# Shaping an antibody against a Bacteroidota sulfurtransferase

A tyrosine on a helix, with glutamates and glutamines nearby, marks this site on a sulfurtransferase from Bacteroidota. The binder is an antibody Fv whose VH and VL chains meet around that ring.

Target sequence: MNLKELLQKNEGTIVDVRTPGEFQGGHISGSVNIPVNELLQRVYELQELKQPIILCCASGGRSAMATHMLQEQNLTCVDAGSWLSINYLLSKNVETI

Starting design: VH: EVQLVQSGAEVKKPGESLKISCKGSGYSSTIRSIGWVRQMPGKGLEWMGMISLDNSNARYSPSFQGQVTISADKSITTAYLQWSSLKASDTAMYYCARLRIIGGVAVFDPWGQGTLVTVSS VL: DIVMTQTPLSSPVTLGQPASISCRSSQSVVSSYGDNYLSWLQQRPGQPPRLLIYKGSNRFSGVPDRFSGSGAGTDFTLKISRVEAEDVGVYYCMQEFYEPPTFGGGTKVEIK

Predicted complex (target, then binder):
């Protein structure tokens, strides 16, 4: 299932790997903030979230790194890049329903 | 209400295999991860490992890696703890616990009633 | 692994008097959001553990208000304001921030 389909069906959990300050400045409603430097020590917590883990950040660098790190831990995840791209896709989904 | 019901007490001899179970009931479809904890007689609690029911990904404490096998059957919301060859030192109470996210942090609630495993020659 | 150190090992207390249990972690168990990943568990004689306190200070549902948690970072305290007979048991702190989760050695509360 690709990113657009996941968002349309409200599948998985959006995890924003930016800093808390960045997250407070704007984020996807319902997303979870786990900064990239905390991911590997919190893997079992991530496994509790509804799968797949949809990883996002500001511009794609951190979410790509996060995707690699979590795939090595056998988590099912999707690299969504910028959280603004997700925001755009979600706004289009609401308008078409 | 979510509950965890464990299999009954076991009396075994060294070298025998054993598989004990932890089954979710109530609103058990909300259970995604189950952890296992050992309590040796008169001792404290020790984390053994846990498993995601969604993908059967088991993760172990370093002390227990290679000593036990944690597995799951998602279709019946059940986790298992298994020994291929029991030792007398495996005599203990074994608890399972459900991982939850409450208030943004990981916690373990509820806990199963425990399974007493006695290994003696 | 994160070491959780509890003191005292045993806390004999007169019925109706307070009890205080200390837990120290070898590393900070606080997230970037300032959330303390510290739980307190109660194990009554012959019973499984049960959750009393989470996030360092939040009472879990159904827990009497005589139980309170405080502290942050590496130093945490569980207090029972007036110990009742049903409070006899062993109390454990538990950190859930670092994998694997780890427990303190336990504190036995008993009526003297």
């Amino acid at each position: 299932m690709n990113l657009k389909e996941l968002l349309q069906k409200n599948e998985g959990t959006i995890v924003d790997v930016r800093t808390p300050g960045e997250f407070q400045g704007g984020h996807i409603s319902g997303s979870v903030n786990i900064p990239v430097n905390e991911l590997l020590q919190r893997v079992y917590e991530l496994q509790e979230l509804k799968q797949p883990i949809i990883l996002c950040c500001a511009s794609g660098g951190r979410s790509a790194m996060a995707t690699h790190m979590l795939q090595e831990q056998n988590l099912t995840c999707v690299d969504a890049g910028s959280w603004l791209s997700i925001n755009y896709l979600l706004s289009k989904n609401v308008e078409t329903i | 209400e979510v509950q965890l019901v464990q299999s009954g007490a076991e009396v075994k001899k060294p070298g025998e295999s054993l598989k004990i179970s932890c089954k979710g009931s109530g609103y058990s479809s909300t259970i995604r991860s189950i952890g296992w904890v050992r309590q040796m007689p008169g001792k404290g609690l020790e984390w053994m490992g846990m498993i995601s029911l969604d993908n059967s990904n088991a993760r172990y404490s370093p002390s227990f890696q290679g000593q036990v096998t944690i597995s799951a059957d998602k279709s019946i919301t059940t986790a298992y703890l298994q020994w291929s060859s029991l030792k007398a030192s495996d005599t203990a109470m074994y608890y399972c616990a459900r991982l939850r996210i409450i208030g943004g942090v990981a916690v373990f609630d509820p806990w199963g009633q425990g399974t007493l495993v006695t290994v003696s020659s | 692994d994160i070491v959780m150190t509890q003191t005292p090992l045993s806390s004999p207390v007169t019925l109706g008097q307070p009890a205080s249990i200390s837990c120290r972690s070898s590393q900070s168990v606080v997230s970037s959001y300032g959330d303390n990943y510290l739980s307190w568990l109660q194990q009554r004689p012959g019973q499984p553990p049960r959750l009393l306190i989470y996030k360092g200070s939040n009472r879990f549902s159904g827990v009497p208000d005589r139980f309170s948690g405080s502290g942050a970072g590496t130093d945490f305290t569980l207090k029972i304001s007036r110990v009742e007979a049903e409070d006899v048991g062993v109390y454990y702190c538990m950190q859930e921030f670092y994998e694997p989760p780890t427990f303190g050695g336990g504190t036995k509360v008993e009526i003297k």

Structures and outcomes alike are computed rather than measured, with each effect drawn from comparing predicted interfaces. Numbering runs sequentially along each chain. Binder residues carry a VH or VL label, and each variant is compared with the template, the best design so far.

## VH arginines and VL CDR3 aromatics

Q: VH Arg32, in CDR1, lies against target Glu48 and hydrogen-bonds to its backbone, while VL Tyr98 rests on target Gln41. Does changing VH Arg32 to Tyr and VL Tyr98 to Arg strengthen predicted binding?

A: No, predicted binding gets much weaker, so the starting design remains the template. The variant cannot be placed reliably on the target, and neither replacement can be blamed alone.

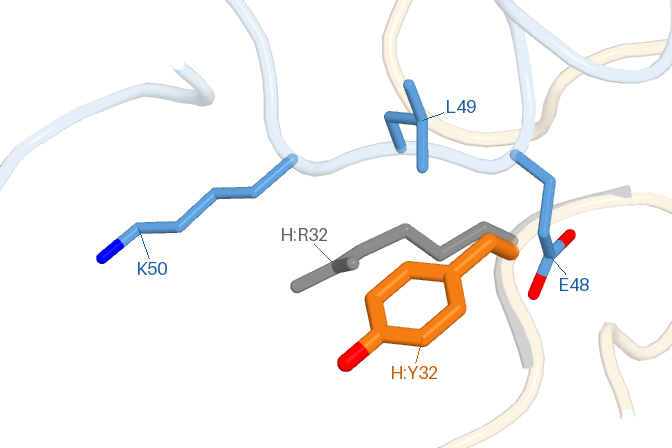
VH Arg32 to Tyr, overlaid on the template's pose, with the old side chain gray, the new one orange and target Glu48, Leu49 and Lys50 blue. Dashes in these pictures mark polar contacts in a single prediction; only those that persist from model to model count as bonds in the text.

Q: Does VH Arg32 to Glu alone, at that same contact with target Glu48, reduce predicted affinity?

A: Yes, predicted affinity drops sharply. The new contacts are uncertain, but an acid probably repels target Glu48 where arginine offered an opposite charge and a hydrogen-bond donor.

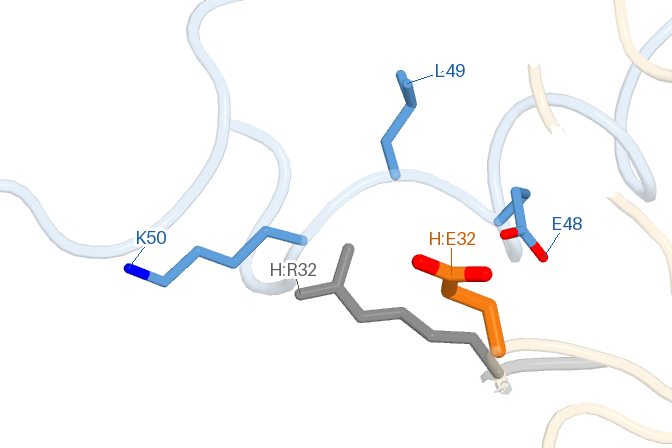
VH Arg32 to Glu, overlaid on the template's pose near target Glu48, Leu49 and Lys50.

Q: VH Arg59, in CDR2, leans on target Val43 and hydrogen-bonds to target Gln73. Any predicted binding penalty from VH Arg59 to Tyr?

A: Yes, a large one, and no dependable arrangement emerges. A rigid ring may be unable to serve both partners as the long, flexible arginine does.

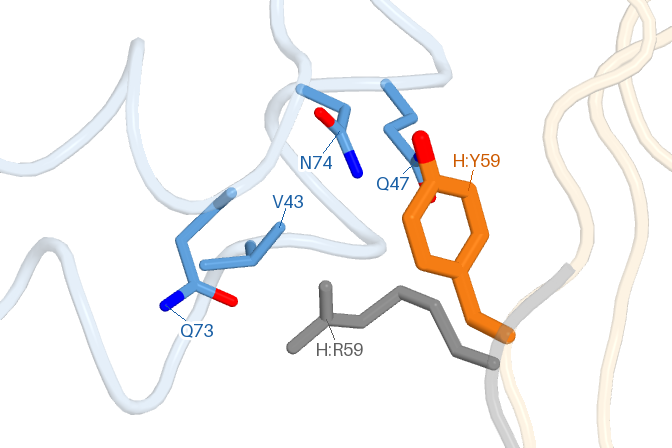
VH Arg59 to Tyr, overlaid on the template's pose near target Val43, Gln47, Gln73 and Asn74.

Q: VL Phe97 lies against target Glu38 and Arg42. Does VL Phe97 to Pro strengthen modelled binding?

A: No, modelled binding gets far weaker, with the docking unresolved. Proline removes the aromatic face and restricts the backbone, and either could disturb how this loop meets the helix.

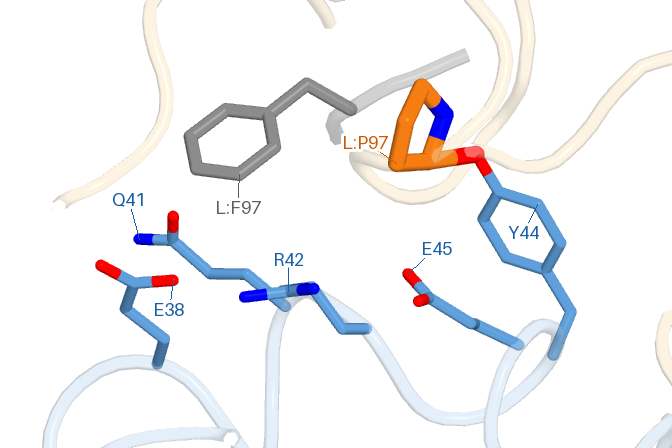
VL Phe97 to Pro, with target Glu38, Gln41, Arg42, Tyr44 and Glu45.

## Along the target helix

Q: VH Ser33 only grazes target Glu48, and VH Ala106, in CDR3, just reaches target Tyr44 and Glu45. Does changing VH Ser33 to Arg and VH Ala106 to His reduce computed affinity?

A: Yes, computed affinity falls steeply. Both side chains grow, so crowding is plausible, but there is no trustworthy structure to check and their effects are not separated.

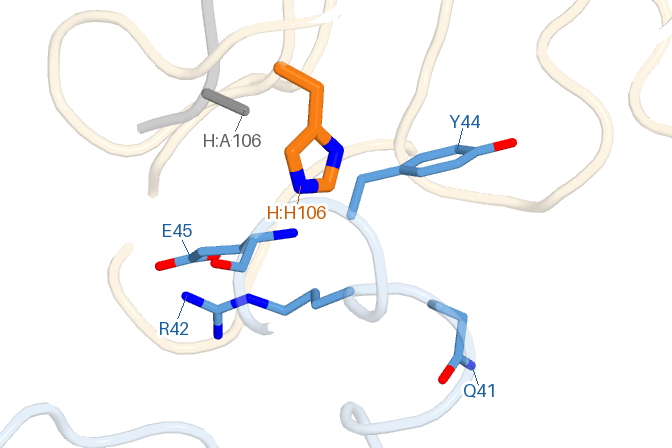
VH Ala106 to His, with target Gln41, Arg42, Tyr44 and Glu45.

Q: Any predicted binding penalty from VH Arg59 to Lys, which keeps a positive charge at the contact with target Val43 and Gln73?

A: Yes, a penalty, though milder than with tyrosine. Lysine's contacts are uncertain, but charge alone appears insufficient. Arginine's reach and branched, hydrogen-bonding tip probably matter too.

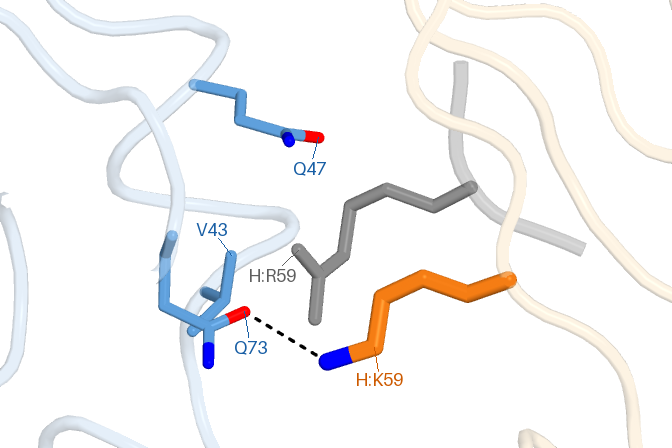
VH Arg59 to Lys, with target Val43, Gln47 and Gln73.

Q: VH Leu99, in CDR3, presses against target Tyr44 and Glu48. Does VH Leu99 to Glu strengthen predicted binding?

A: No, binding is expected to be much weaker, and the complex has no clear geometry. The likely cost is trading a nonpolar contact for a negative charge beside target Glu45 and Glu48.

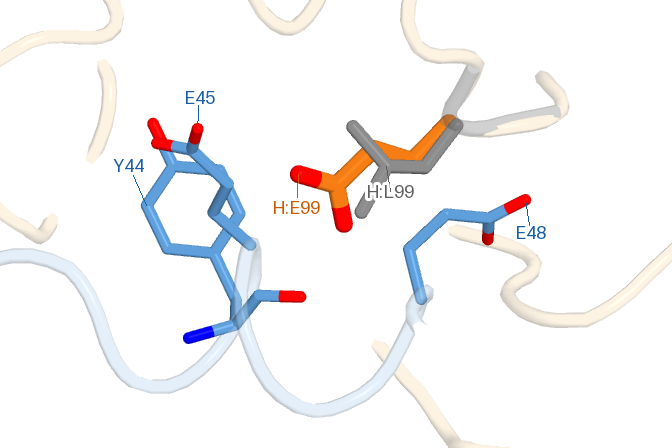
VH Leu99 to Glu, overlaid on the template's pose near target Tyr44, Glu45 and Glu48.

Q: VH Met50, in CDR2, touches target Tyr44, while VL Ser31, in CDR1, skims target Glu38 and Arg42. Does changing VH Met50 to Leu and VL Ser31 to Arg reduce modelled affinity?

A: Yes, modelled affinity decreases, and the starting design is still the template. Branched leucine might fit the ring poorly, or arginine might repel target Arg42. With paired replacements and no reliable placement, both ideas remain guesses.

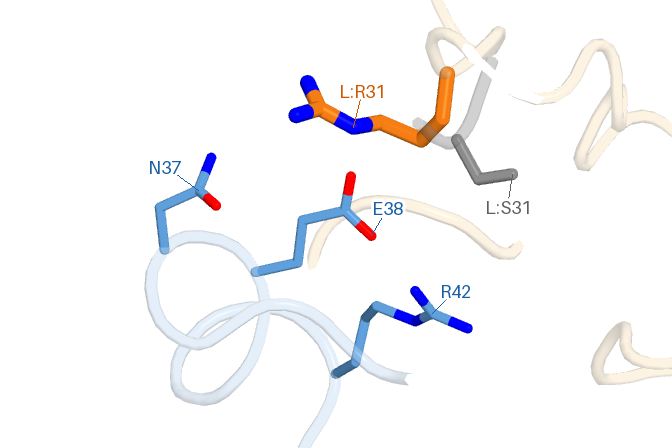
VL Ser31 to Arg, overlaid on the template's pose near target Asn37, Glu38 and Arg42.

## The VL loops, from target Tyr44 to Asn33

Q: VL Pro101, in CDR3, sits against target Tyr44. Any predicted binding penalty from VL Pro101 to Phe?

A: None; the prediction is a bonus, and this variant becomes the template. Phenylalanine also meets target Tyr44, probably offering it a broader surface.

Elsewhere, VH Arg32 and VH Asn55 gain hydrogen bonds to the backbone of target Gln47 and Asn74, respectively. VH Arg59 trades its bond to target Gln73 for contact with Tyr44, while VH Ile101 leaves target Glu45 and VH Phe108 leaves target Tyr44.

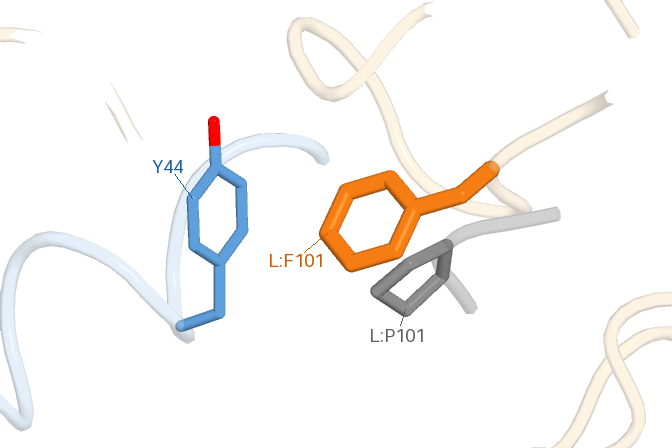
VL Pro101 to Phe, with target Tyr44.

Q: VL Glu96 hydrogen-bonds through its backbone to target Tyr44. VL Glu99 touches that ring and shares a backbone-to-backbone bond with target Gln41. Does changing VL Glu96 to Leu and VL Glu99 to Leu strengthen computed binding?

A: Yes, computed binding strengthens, and both leucines join the template. The backbone bonds persist, VL Leu99 adds packing against target Gln41, and VH Arg59 returns from target Tyr44 to Gln73. Nonpolar side chains probably suit the ring and its acidic neighbors better, though the credit belongs to the pair.

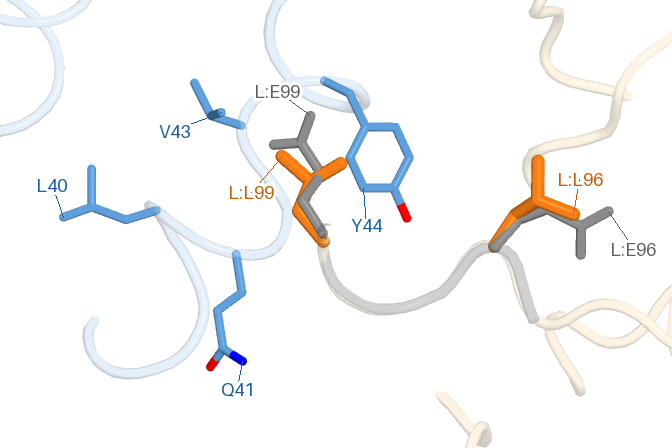
VL Glu96 to Leu and VL Glu99 to Leu, with target Leu40, Gln41, Val43 and Tyr44.

Q: In this template, VL Tyr33 of CDR1 rests on target Phe23 and hydrogen-bonds to the backbone of target Ser31 and Asn33. Does VL Tyr33 to Ser reduce predicted affinity?

A: No, predicted affinity increases, and the serine is carried forward. It makes no lasting contact with the target, so its own contacts do not explain the gain. A smaller residue may let the loop settle more comfortably.

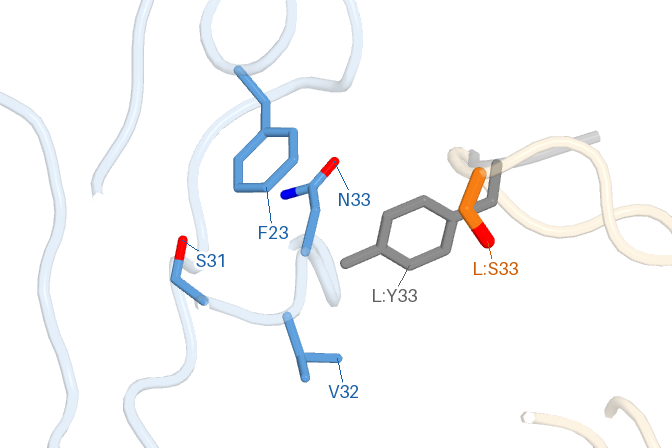
VL Tyr33 to Ser, with target Phe23, Ser31, Val32 and Asn33.

Q: VL Phe101 still lies against target Tyr44. Any modelled binding penalty from reverting VL Phe101 to Pro?

A: Yes, a penalty, so phenylalanine stays. Proline now has no consistent target contact, VL Phe97 loses its backbone bond to target Tyr44, and several other contacts shift. This supports the inference that a large ring fits better here.

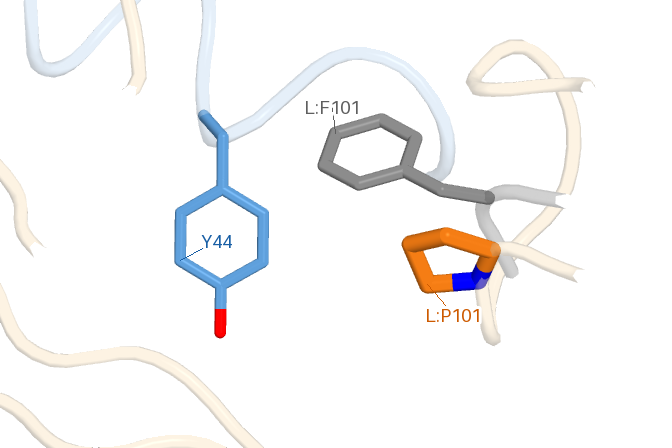
VL Phe101 to Pro, with target Tyr44.

## Around target Glu48, Gln41 and Glu38

Q: VH Ser33, in CDR1, now hydrogen-bonds to target Glu48. Does VH Ser33 to Asp strengthen predicted binding?

A: No, predicted binding gets much weaker. Aspartate bonds to target Gln47 and, through its backbone, to target Glu48, but its charge lies close to that glutamate's. VH Arg32 also loses both bonds to the target backbone. Repulsion and those losses probably outweigh the new contacts.

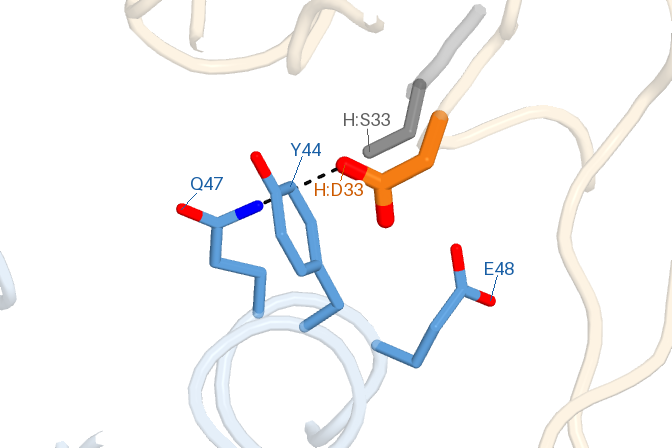
VH Ser33 to Asp, with target Tyr44, Gln47 and Glu48.

Q: VL Leu99 nestles against target Gln41 and Tyr44, pairing its backbone with that of the glutamine. Does VL Leu99 to Tyr reduce computed affinity?

A: Yes, computed affinity decreases greatly. Tyrosine keeps neither the packing nor the backbone bond. Since glutamate and leucine both allow that bond, the ring is probably too bulky.

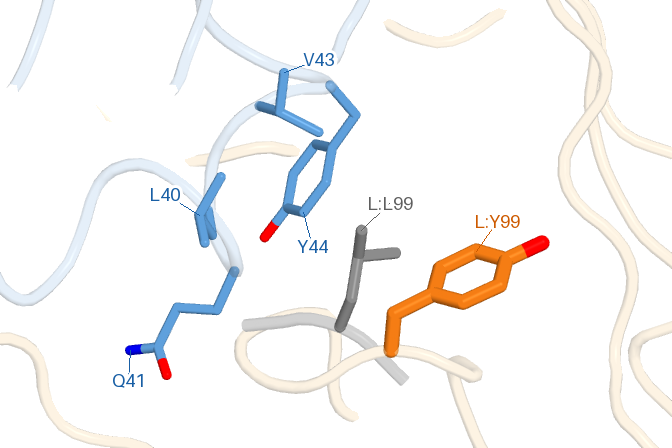
VL Leu99 to Tyr, with target Leu40, Gln41, Val43 and Tyr44.

Q: VH Arg32 lies along target Glu48 and bonds to the backbone there and at target Gln47. VL Tyr98 now covers target Glu38, Gln41 and Arg42, hydrogen-bonding to the first. Any predicted binding penalty from VH Arg32 to Lys with VL Tyr98 to Asp?

A: Yes, a heavy one, with no convincing placement on the target. Lysine may not reproduce arginine's bonds, and aspartate may repel target Glu38, but their shares of the loss are unknown.

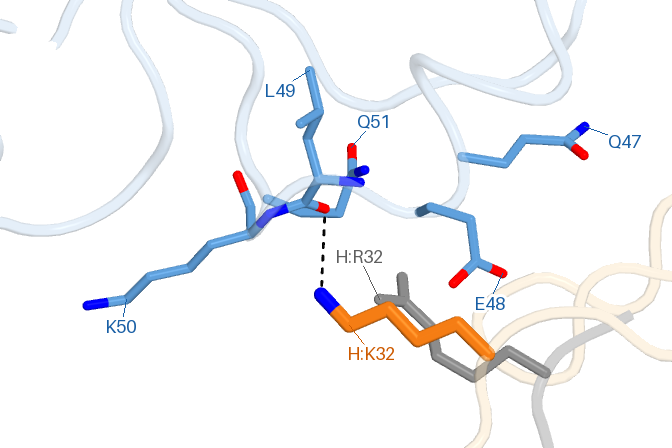
VH Arg32 to Lys, with target Gln47, Glu48, Leu49, Lys50 and Gln51.

Q: VL Ser32, in CDR1, touches target Pro20 and hydrogen-bonds to both the backbone and side chain of target Asn33. Does VL Ser32 to Gln strengthen modelled binding?

A: No, modelled binding gets weaker, and the template stands. Glutamine reaches target Pro20, Pro35 and Glu38 and bonds to target Asn37 and Glu38. However, VH Arg32 loses its bonds to the target backbone, and VL Phe97 its bond to target Tyr44. The longer side chain may gain local contacts by shifting the whole antibody.

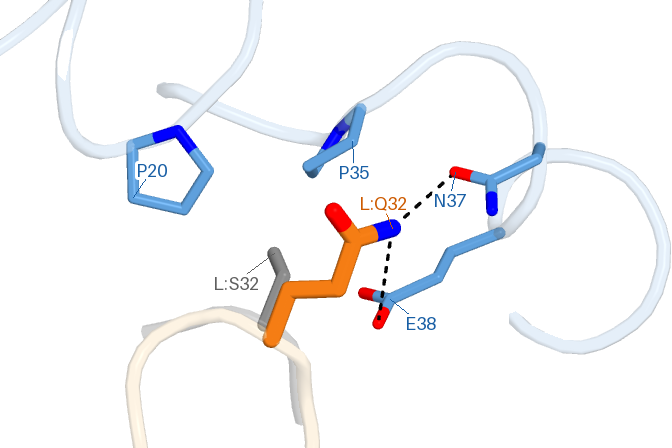
VL Ser32 to Gln, with the template overlaid on the variant's pose near target Pro20, Pro35, Asn37 and Glu38.

## The whole interface

The best design carries VL Tyr33 to Ser, VL Glu96 to Leu, VL Glu99 to Leu and VL Pro101 to Phe, with VH unchanged. It is predicted to bind far better than the start, with moderate confidence in the modelled interface.

Final design: VH: EVQLVQSGAEVKKPGESLKISCKGSGYSSTIRSIGWVRQMPGKGLEWMGMISLDNSNARYSPSFQGQVTISADKSITTAYLQWSSLKASDTAMYYCARLRIIGGVAVFDPWGQGTLVTVSS VL: DIVMTQTPLSSPVTLGQPASISCRSSQSVVSSSGDNYLSWLQQRPGQPPRLLIYKGSNRFSGVPDRFSGSGAGTDFTLKISRVEAEDVGVYYCMQLFYLPFTFGGGTKVEIK

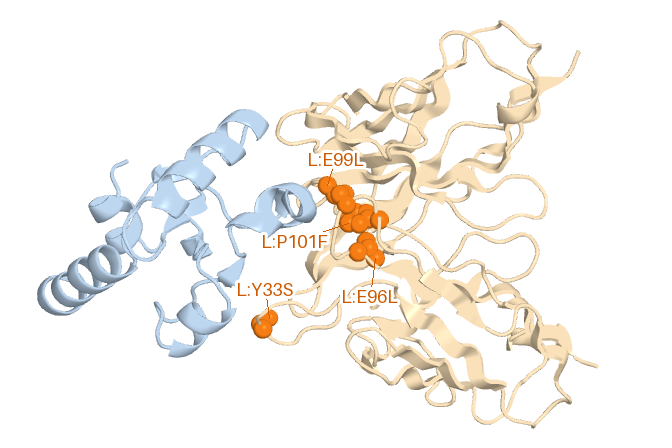
The final complex, with the target pale blue, the binder pale orange and side chains that differ from the start as orange spheres.

The predictions favor a nonpolar surround for target Tyr44, built from VH Met50, VH Leu99, VH Ala106, VL Leu99 and an aromatic ring at VL position 101. They prefer the pair VL Leu96 and VL Leu99 to glutamates, with the backbone hydrogen bonds preserved. Alongside, the rings of VL Phe97 and VL Tyr98 cover the stretch from target Glu38 to Arg42.

At the polar edges, they favor arginine at VH position 32, facing target Gln47 and Glu48, and at VH position 59, facing target Val43 and Gln73, where even lysine falls short. Small serines suit VH position 33 and VL positions 32 and 33.

The predictions disfavor acids near target Glu48, proline at VL positions 97 and 101, a bulky ring at VL position 99, and extra contacts at the rim that come at the expense of hydrogen bonds along the target helix.